Antibody Fv variants against polyhydroxyalkanoic acid synthase

The target was a bacterial polyhydroxyalkanoic acid synthase, possibly a single domain of it.

Target sequence: MPAISIKRRHKLDHKKAKAAAEKIARDLNKRFDLAYKWEGDHIAFERPGLSGSMHVGKTDVRLDVELSFLLFALKGPIEQQINKELDALFGKA

The site combined a largely hydrophobic stretch of loop and helix with a neighbouring patch bearing charged side chains.

Starting Fv: VH: QVQLVQSGAEVKKPGSSVKVSCKASGGNFKNFLFHWVRQAPGQGLEWMGIIFPLMNVPYYNQRFKGRVTITADESTSTAYMELSSLRSEDTAVYYCARTDYADDDNKGLEVWGQGTLVTVSS VL: DIVMTQTPLSLSVTPGQPASISCRSSQSLVDGQGNTLLHWYLQKPGQSPQLLIYEVSKRASGVPDRFSGSGSGTDFTLKISRVEAEDVGVYYCMQNVDQPGTFGQGTKLEIK

Co-folded model of the target and the binder:
């Protein structure tokens, strides 16, 4: 079970949604040093102690995040910060 | 060989604020968690809070809620702790300490700063 | 908050003799992966605390093998097989399995 699981709806066509996800992955790589790799409609993210995947669906995106045990104690605040970043990228509505 | 160097001693009046810095050298700052721990004269150690600088996520001991702010600046490899509304009971040595969350071993507060004496007096 | 209780709070030891310090937690320190997050620190006079033992029994770098840790669940022990003059100071147990991290009250070790 991932430590954090977040789902957001989108109204983009699937190709545009994947292009937006690529821009997000590049930003995360630059800001958080998260290596990323596409596997079909999923982007896998990884750095020491922190990993995850984003599934880019036709009508939504789903982000699953794994935390090392030392970070798990901060799971709540980390999830709040991730939601804040997603709001900035996808909007709230 | 990570080292933590803290800012110098401070003398403060009641009701004011203090901000203590903790500069890290060595290691990978992106992998650090910074803790703040204080020790009143002749007393034990009291954990104040932690920050995960990479995501700018702090967590505070509820004993200090509303008075403690913990921040970090990756560009200078520095963590900060600010304590507001100072009282005489806040006279203590304030330590920063570092955990490497990416380490395979859970070594707790592995590396400590030298401490910063904060004296609160009229 | 997890309460950490140390006994004794003070200990006076003849050089070369063993010493034993006990730490009890109010709840288990075992995480979801089976790790036990109990650590021991030594604060020598006038110095910052330094890590002595982590994860119950693992010695930090540079710590002599006369120091050993043991225990499980909620009951833990730090032992010094032969106390030396440089071992004087205050010993703290600490947990970071849960937030906030918490310390025991400390055990002051002196040479008599």
């Amino acid at each position: 079970m991932p430590a954090i699981s977040i789902k957001r709806r989108h109204k983009l066509d699937h190709k545009k949604a994947k292009a937006a996800a690529e821009k997000i992955a590049r930003d995360l790589n630059k800001r958080f040093d998260l290596a990323y790799k596409w596997e079909g409609d999923h982007i896998a993210f990884e750095r020491p102690g922190l990993s995850g995947s984003m599934h880019v669906g036709k009508t939504d995106v789903r982000l699953d995040v794994e935390l090392s045990f030392l970070l798990f104690a901060l799971k709540g605040p980390i999830e709040q910060q991730i939601n804040k970043e997603l709001d900035a990228l996808f909007g709230k509505a | 060989q990570v080292q933590l160097v803290q800012s110098g001693a401070e003398v403060k009046k009641p009701g004011s604020s203090v901000k203590v810095s903790c500069k890290a050298s060595g290691g990978n700052f992106k992998n650090f968690l910074f803790h703040w721990v204080r020790q009143a004269p002749g007393q034990g150690l009291e954990w104040m809070g932690i920050i995960f600088p990479l995501m700018n996520v702090p967590y505070y001991n509820q004993r200090f809620k509303g008075r403690v702010t913990i921040t970090a600046d990756e560009s200078t490899s520095t963590a900060y702790m600010e304590l507001s509304s100072l009282r005489s009971e806040d006279t203590a040595v304030y330590y920063c300490a570092r955990t490497d969350y990416a380490d395979d071993d859970n070594k707790g507060l592995e590396v400590w700063g030298q401490g910063t004496l904060v004296t609160v007096s009229s | 908050d997890i309460v950490m209780t140390q006994t004794p709070l003070s200990l006076s030891v003849t050089p070369g003799q063993p010493a034993s310090i006990s730490c009890r937690s109010s709840q288990s320190l075992v995480d979801g992966q089976g790790n036990t997050l109990l650590h021991w620190y030594l604060q020598k006079p006038g110095q910052s605390p330094q890590l002595l033992i982590y994860e119950v029994s693992k010695r930090a770098s540079g710590v002599p093998d006369r120091f050993s840790g043991s225990g499980s669940g909620t009951d833990f022990t730090l032992k010094i097989s032969r106390v030396e003059a440089e071992d004087v100071g205050v010993y703290y147990c600490m947990q970071n399995v849960d937030q906030p991290g918490t310390f025991g009250q400390g055990t002051k070790l002196e040479i008599k």

All structures and binding outcomes here were predicted by computer modelling of the interface, and none was measured. Binder residues are labelled VH or VL and numbered sequentially along each chain. Each variant was compared with the baseline, the best design up to that point.

1. VH Leu33 to Trp, in CDR-H1, gave a far poorer predicted binder. The leucine had rested against target Leu71, whereas the variant could not be placed reliably on the target. The indole was probably too large for that space, and leucine was kept.

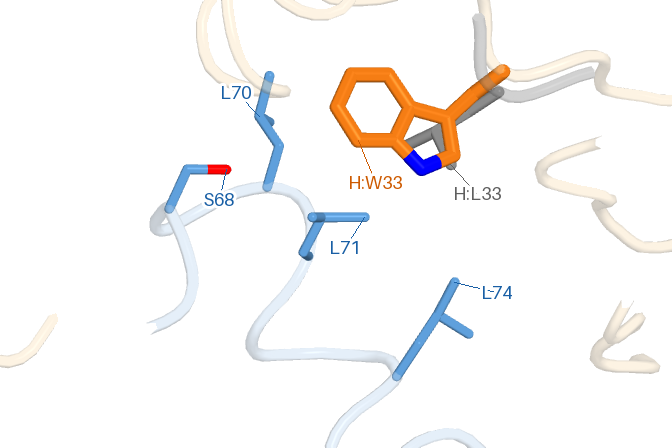
VH Leu33 to Trp overlaid on the baseline pose, with the old side chain gray, the new one orange and target Ser68, Leu70, Leu71 and Leu74 blue. Here and below, any dashes link polar atoms that lie close in one sampled model; the text follows the consensus of the predictions, so the two can differ.

2. VH Tyr101 to Gly, in CDR-H3, sharply decreased predicted affinity. The tyrosine had hydrogen-bonded to target Arg47, packed against Gly49, Leu70 and Leu71, and made a backbone hydrogen bond to Ser68. No dependable binding mode emerged with glycine, which probably both emptied a hydrophobic contact and loosened the loop.

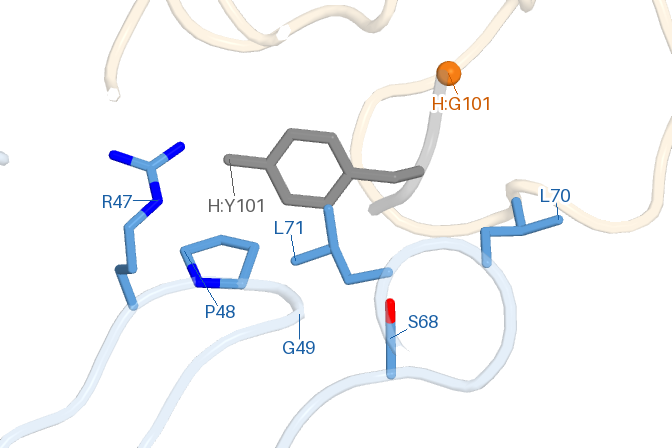
VH Tyr101 to Gly overlaid on the baseline pose, near target Arg47, Gly49, Ser68, Leu70 and Leu71.

3. With VH Lys30 to Trp, in CDR-H1, the Fv was predicted to bind better. Lysine had lain against target Asp33, while tryptophan met Phe32 and hydrogen-bonded to the Arg31 backbone. VH Glu74 also gained a salt bridge with target Arg31, and VL Gln33 replaced VL Leu37 against target Phe69. The benefit may have come from the indole or from these wider shifts. This variant became the baseline.

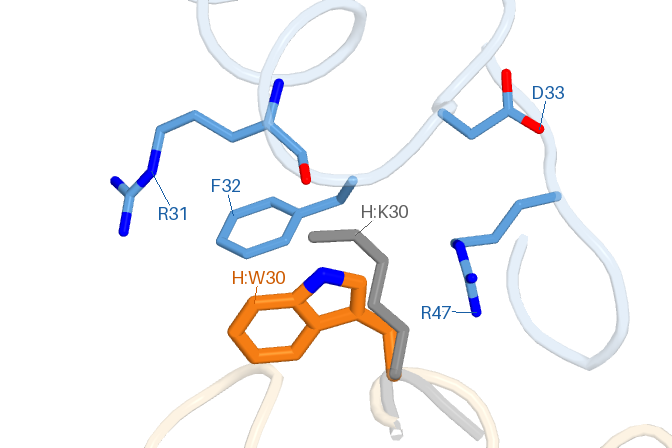
VH Lys30 to Trp, with target Arg31, Phe32, Asp33 and Arg47.

4. VH Asn28 to Asp together with VH Trp30 to Tyr decreased predicted affinity. The aspartate turned a marginal contact with target Arg47 into a salt bridge. The tyrosine still met target Phe32, but the hydrogen bond to Arg31 disappeared, as did that residue's salt bridge with VH Glu74. These losses may have outweighed the new charge pair, though neither substitution was tested alone.

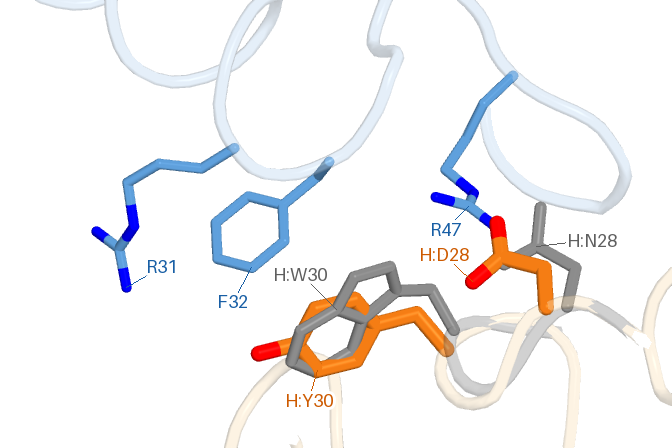
VH Asn28 to Asp and VH Trp30 to Tyr, with target Arg31, Phe32 and Arg47.

5. VH Thr99 to His, in CDR-H3, made a poorer predicted binder. Histidine packed against target Leu70, which threonine had only grazed, so the contacts did not explain the decrease. The ring may have crowded the base of the loop.

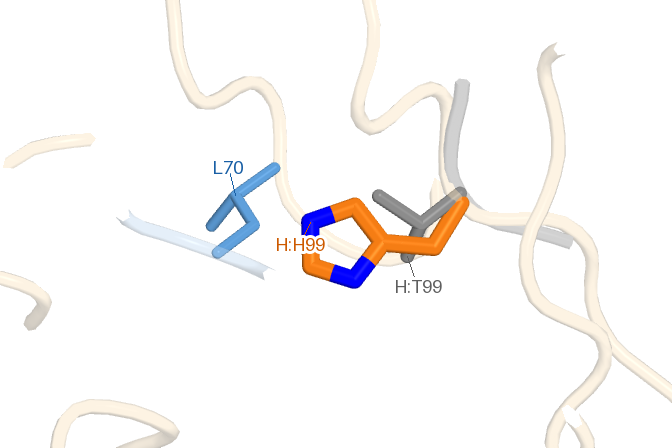
VH Thr99 to His, beside target Leu70.

6. VL Gln99 to Ala, in CDR-L3, increased predicted affinity. Glutamine had pressed against target Ala73, and alanine scarcely reached it. Withdrawing a polar amide from a nonpolar surface may have been worth more than the lost contact. The alanine was carried forward.

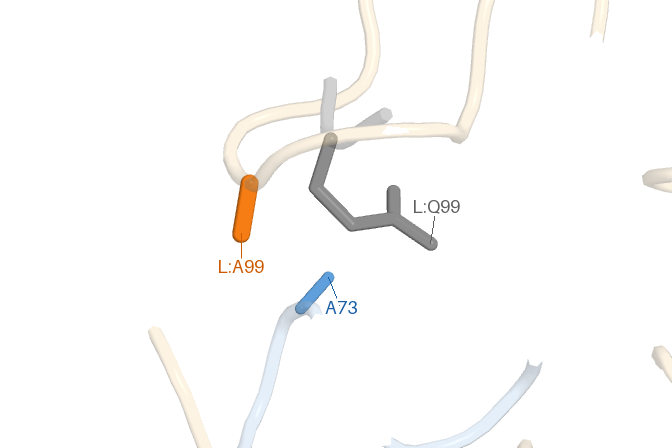
VL Gln99 to Ala, beside target Ala73.

7. The variant with VH Asp100 to Leu was predicted to bind far worse. The aspartate had made only glancing contact with target Leu70, yet its replacement left the bound pose uncertain. This suggested a role in shaping CDR-H3 that a hydrophobic side chain could not fill.

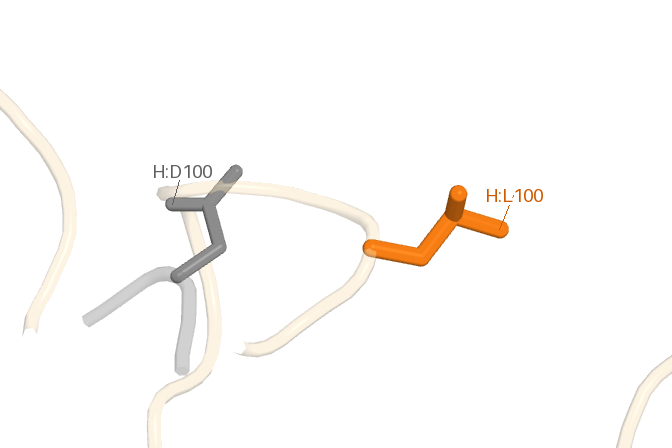
VH Asp100 to Leu overlaid on the baseline pose, with no target residue close enough to draw.

8. Combining VH Tyr101 to Val with VL Gly101 to Tyr produced a better predicted binder. Valine kept the packing against target Gly49 and Leu71 but gave up Leu70 and the hydrogen bonds to Arg47 and Ser68. The new VL tyrosine reached target Ala73, where glycine had made no lasting contact. VH Leu33 picked up target Leu70, and VH Val57 took over target Leu74 from VH Tyr59, while VH Phe52 and Met55 lost target Ile78 and Ile82, respectively. Redistributed nonpolar packing may have compensated for the hydrogen bonds. Neither substitution could be credited separately, and both entered the baseline.

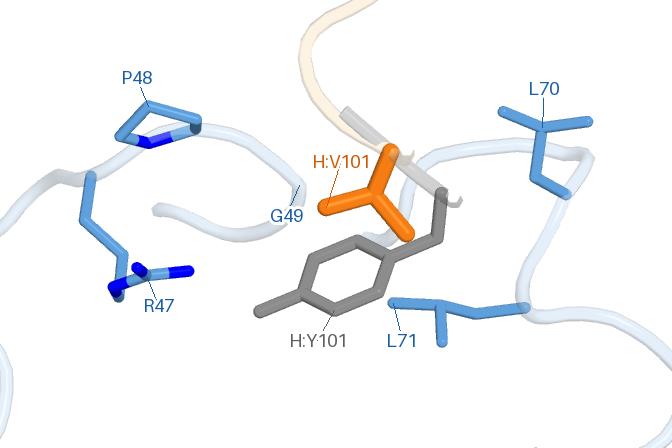
VH Tyr101 to Val, with target Arg47, Pro48, Gly49, Leu70 and Leu71.

9. VH Phe52 to Tyr, in CDR-H2, lowered predicted affinity. The ring retained target Leu71 and Leu74 and added Ile78. Meanwhile, VL Val97 gained target Phe69 and VL Tyr101 lost target Ala73. Burying a hydroxyl among aliphatic side chains was a plausible cost.

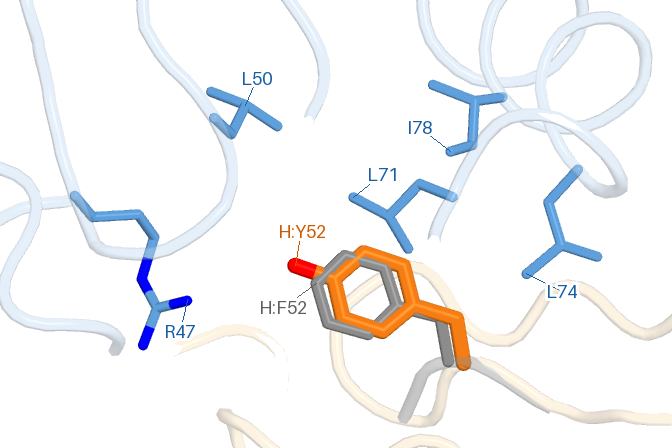
VH Phe52 to Tyr, with target Arg47, Leu50, Leu71, Leu74 and Ile78.

10. With VH Trp30 to Lys and VH Pro58 to Ala, predicted affinity increased. The restored lysine exchanged tryptophan's contacts with target Arg31 and Phe32 for packing against Asp33 and a backbone hydrogen bond to Arg47. Alanine, like proline, only brushed target Leu74 and Pro77. VH Met55 gained target Phe32, VL Val97 gained target Phe69, and VH Val101 lost target Gly49. Since tryptophan had earlier outperformed lysine, alanine may have helped by relaxing CDR-H2, but its effect was not isolated. Both substitutions were retained.

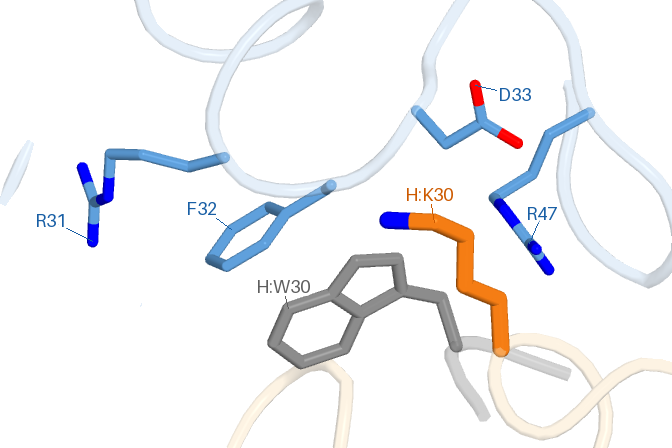
VH Trp30 to Lys, with target Arg31, Phe32, Asp33 and Arg47.

11. VL Leu37 to Phe, in CDR-L1, left predicted affinity about the same. Either side chain lay against target Phe69, although VL Val97 lost its own contact with that ring in the variant. An aromatic partner apparently offered no net advantage, and leucine stayed.

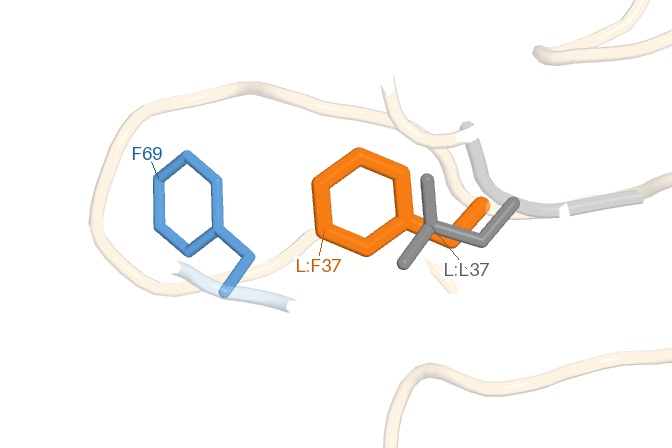
VL Leu37 to Phe, beside target Phe69.

12. VH Phe52 to Val plus VH Ala102 to Leu yielded a much poorer predicted binder. Phenylalanine had contacted target Leu71 and alanine target Pro48, but the variant had no trustworthy pose. A cavity left by the ring, crowding by the leucine, or both could have been responsible.

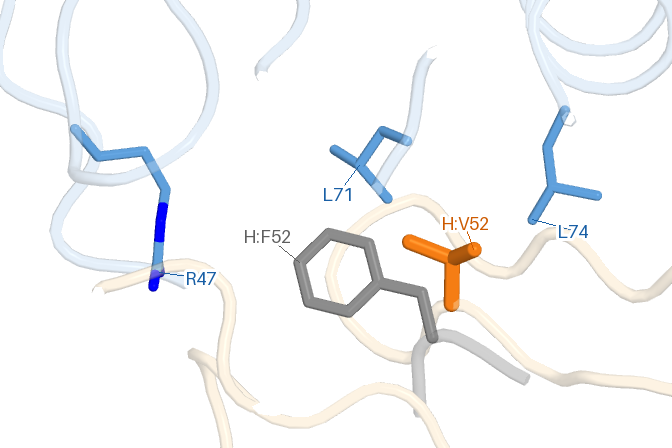
VH Phe52 to Val, with target Arg47, Leu71 and Leu74.

13. The Fv carrying VH Asp100 to Gly and VH Asp105 to Thr was predicted to bind worse. Both aspartates had skimmed target Leu70. Glycine still did, while threonine made no consistent contact. VH Val101 gained packing against target Pro48 and Gly49 and a backbone hydrogen bond to Ser68, so the contacts gave little explanation. A less well organized CDR-H3 was one possibility.

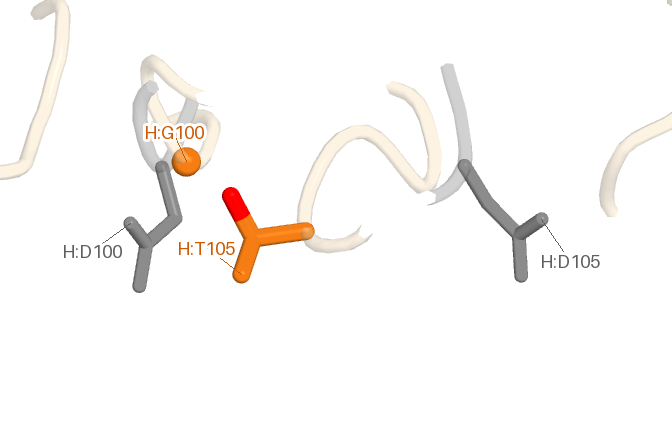
VH Asp100 to Gly and VH Asp105 to Thr, with no target residue close enough to draw.

14. VH Asn56 to Gly with VL Gly32 to Ser gave a comparable predicted binder. VH position 56 had no stable target contact in either form, and serine lost the glycine's faint touch on target Phe69. Both positions appeared peripheral, and the baseline was kept.

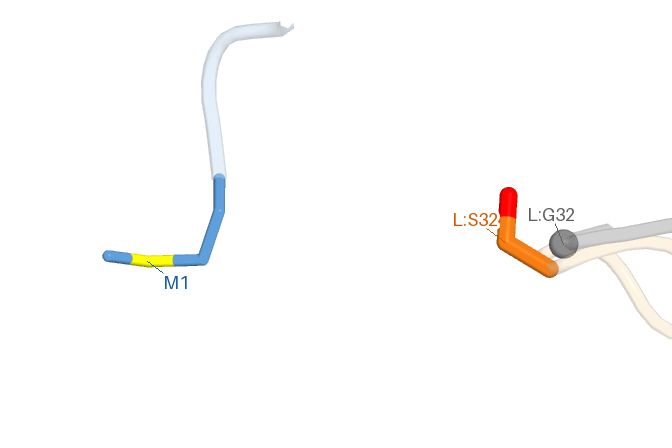
VL Gly32 to Ser, near target Met1.

15. After VH Lys30 to Arg, predicted affinity was essentially unchanged. Arginine preserved the contacts with target Asp33 and Arg47, adding a salt bridge to Asp33 and a hydrogen bond to the Arg31 backbone. VL Ala99 also settled against target Ala73. The cost of shedding water may have offset the new polar bonds, and lysine remained.

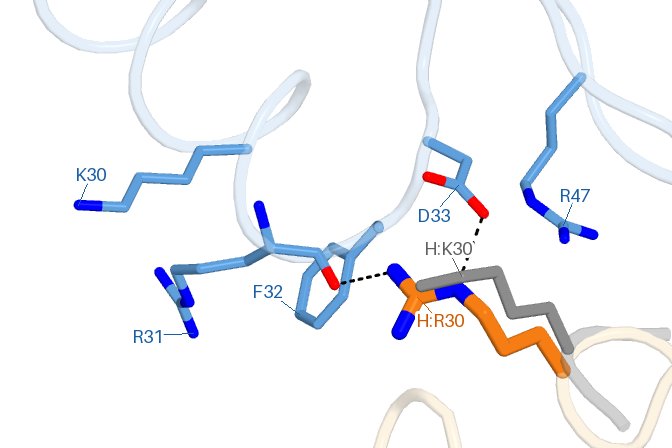
VH Lys30 to Arg, with target Arg31, Phe32, Asp33 and Arg47.

16. The pairing of VH Thr99 to Asp and VL Gln33 to Asn was predicted to bind about as well as the baseline. Aspartate met target Leu70 as threonine had, and the shorter asparagine lost a slight contact with target Met1. VH Val101 gained target Gly49 and VH Asn106 gained target Phe69, from which VL Asp31 and Val97 withdrew. These changes seemed to balance, and neither substitution was adopted.

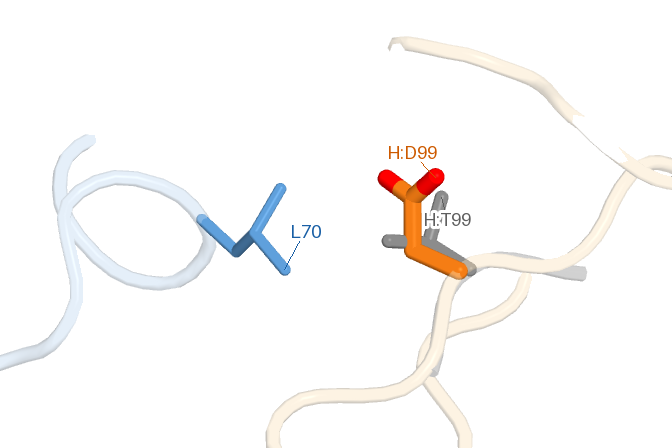
VH Thr99 to Asp, beside target Leu70.

The best design was variant 10, a far better predicted binder than the starting Fv, with a confidently modelled interface. Its net substitutions were VH Pro58 to Ala, VH Tyr101 to Val, VL Gln99 to Ala and VL Gly101 to Tyr.

Final Fv: VH: QVQLVQSGAEVKKPGSSVKVSCKASGGNFKNFLFHWVRQAPGQGLEWMGIIFPLMNVAYYNQRFKGRVTITADESTSTAYMELSSLRSEDTAVYYCARTDVADDDNKGLEVWGQGTLVTVSS VL: DIVMTQTPLSLSVTPGQPASISCRSSQSLVDGQGNTLLHWYLQKPGQSPQLLIYEVSKRASGVPDRFSGSGSGTDFTLKISRVEAEDVGVYYCMQNVDAPYTFGQGTKLEIK

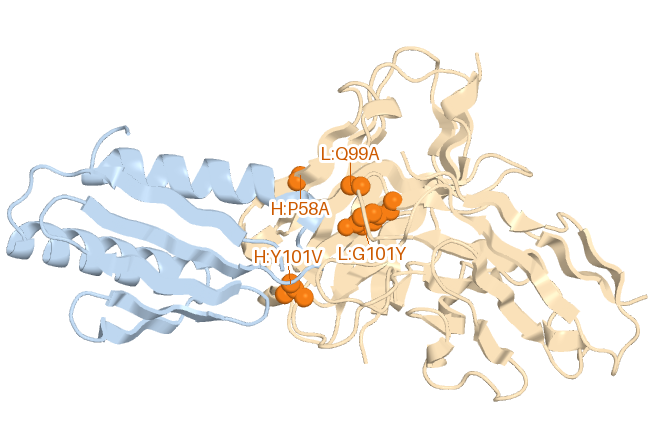
The final complex, with the target pale blue, the binder pale orange and side chains that differ from the start as orange spheres.

Overall, the predictions favored closely fitted nonpolar side chains over target Leu70, Leu71 and Leu74, supplied by VH Leu33, Ile50, Phe52, Val57 and Val101. VH Leu54 and Met55 extended this surface to target Phe32, VH Ala102 met target Pro48, and VL Asp31, Leu37 and Val97 surrounded target Phe69. VH Asn31 and the backbone of VH Lys30 provided hydrogen bonds to target Arg47.

Around that core, the predictions favored a small residue at VL 99, aspartate at VH 100, and threonine or possibly aspartate at VH 99. VH 30 accommodated lysine, arginine or tryptophan. VH Ala58, VH Val101 and VL Tyr101 were supported only as parts of paired substitutions. The predictions argued against tryptophan at VH 33, histidine at VH 99, a hydroxyl on the VH 52 ring, leucine at VH 100 and glycine at VH 101. Extra contacts, even salt bridges, did not reliably increase predicted affinity.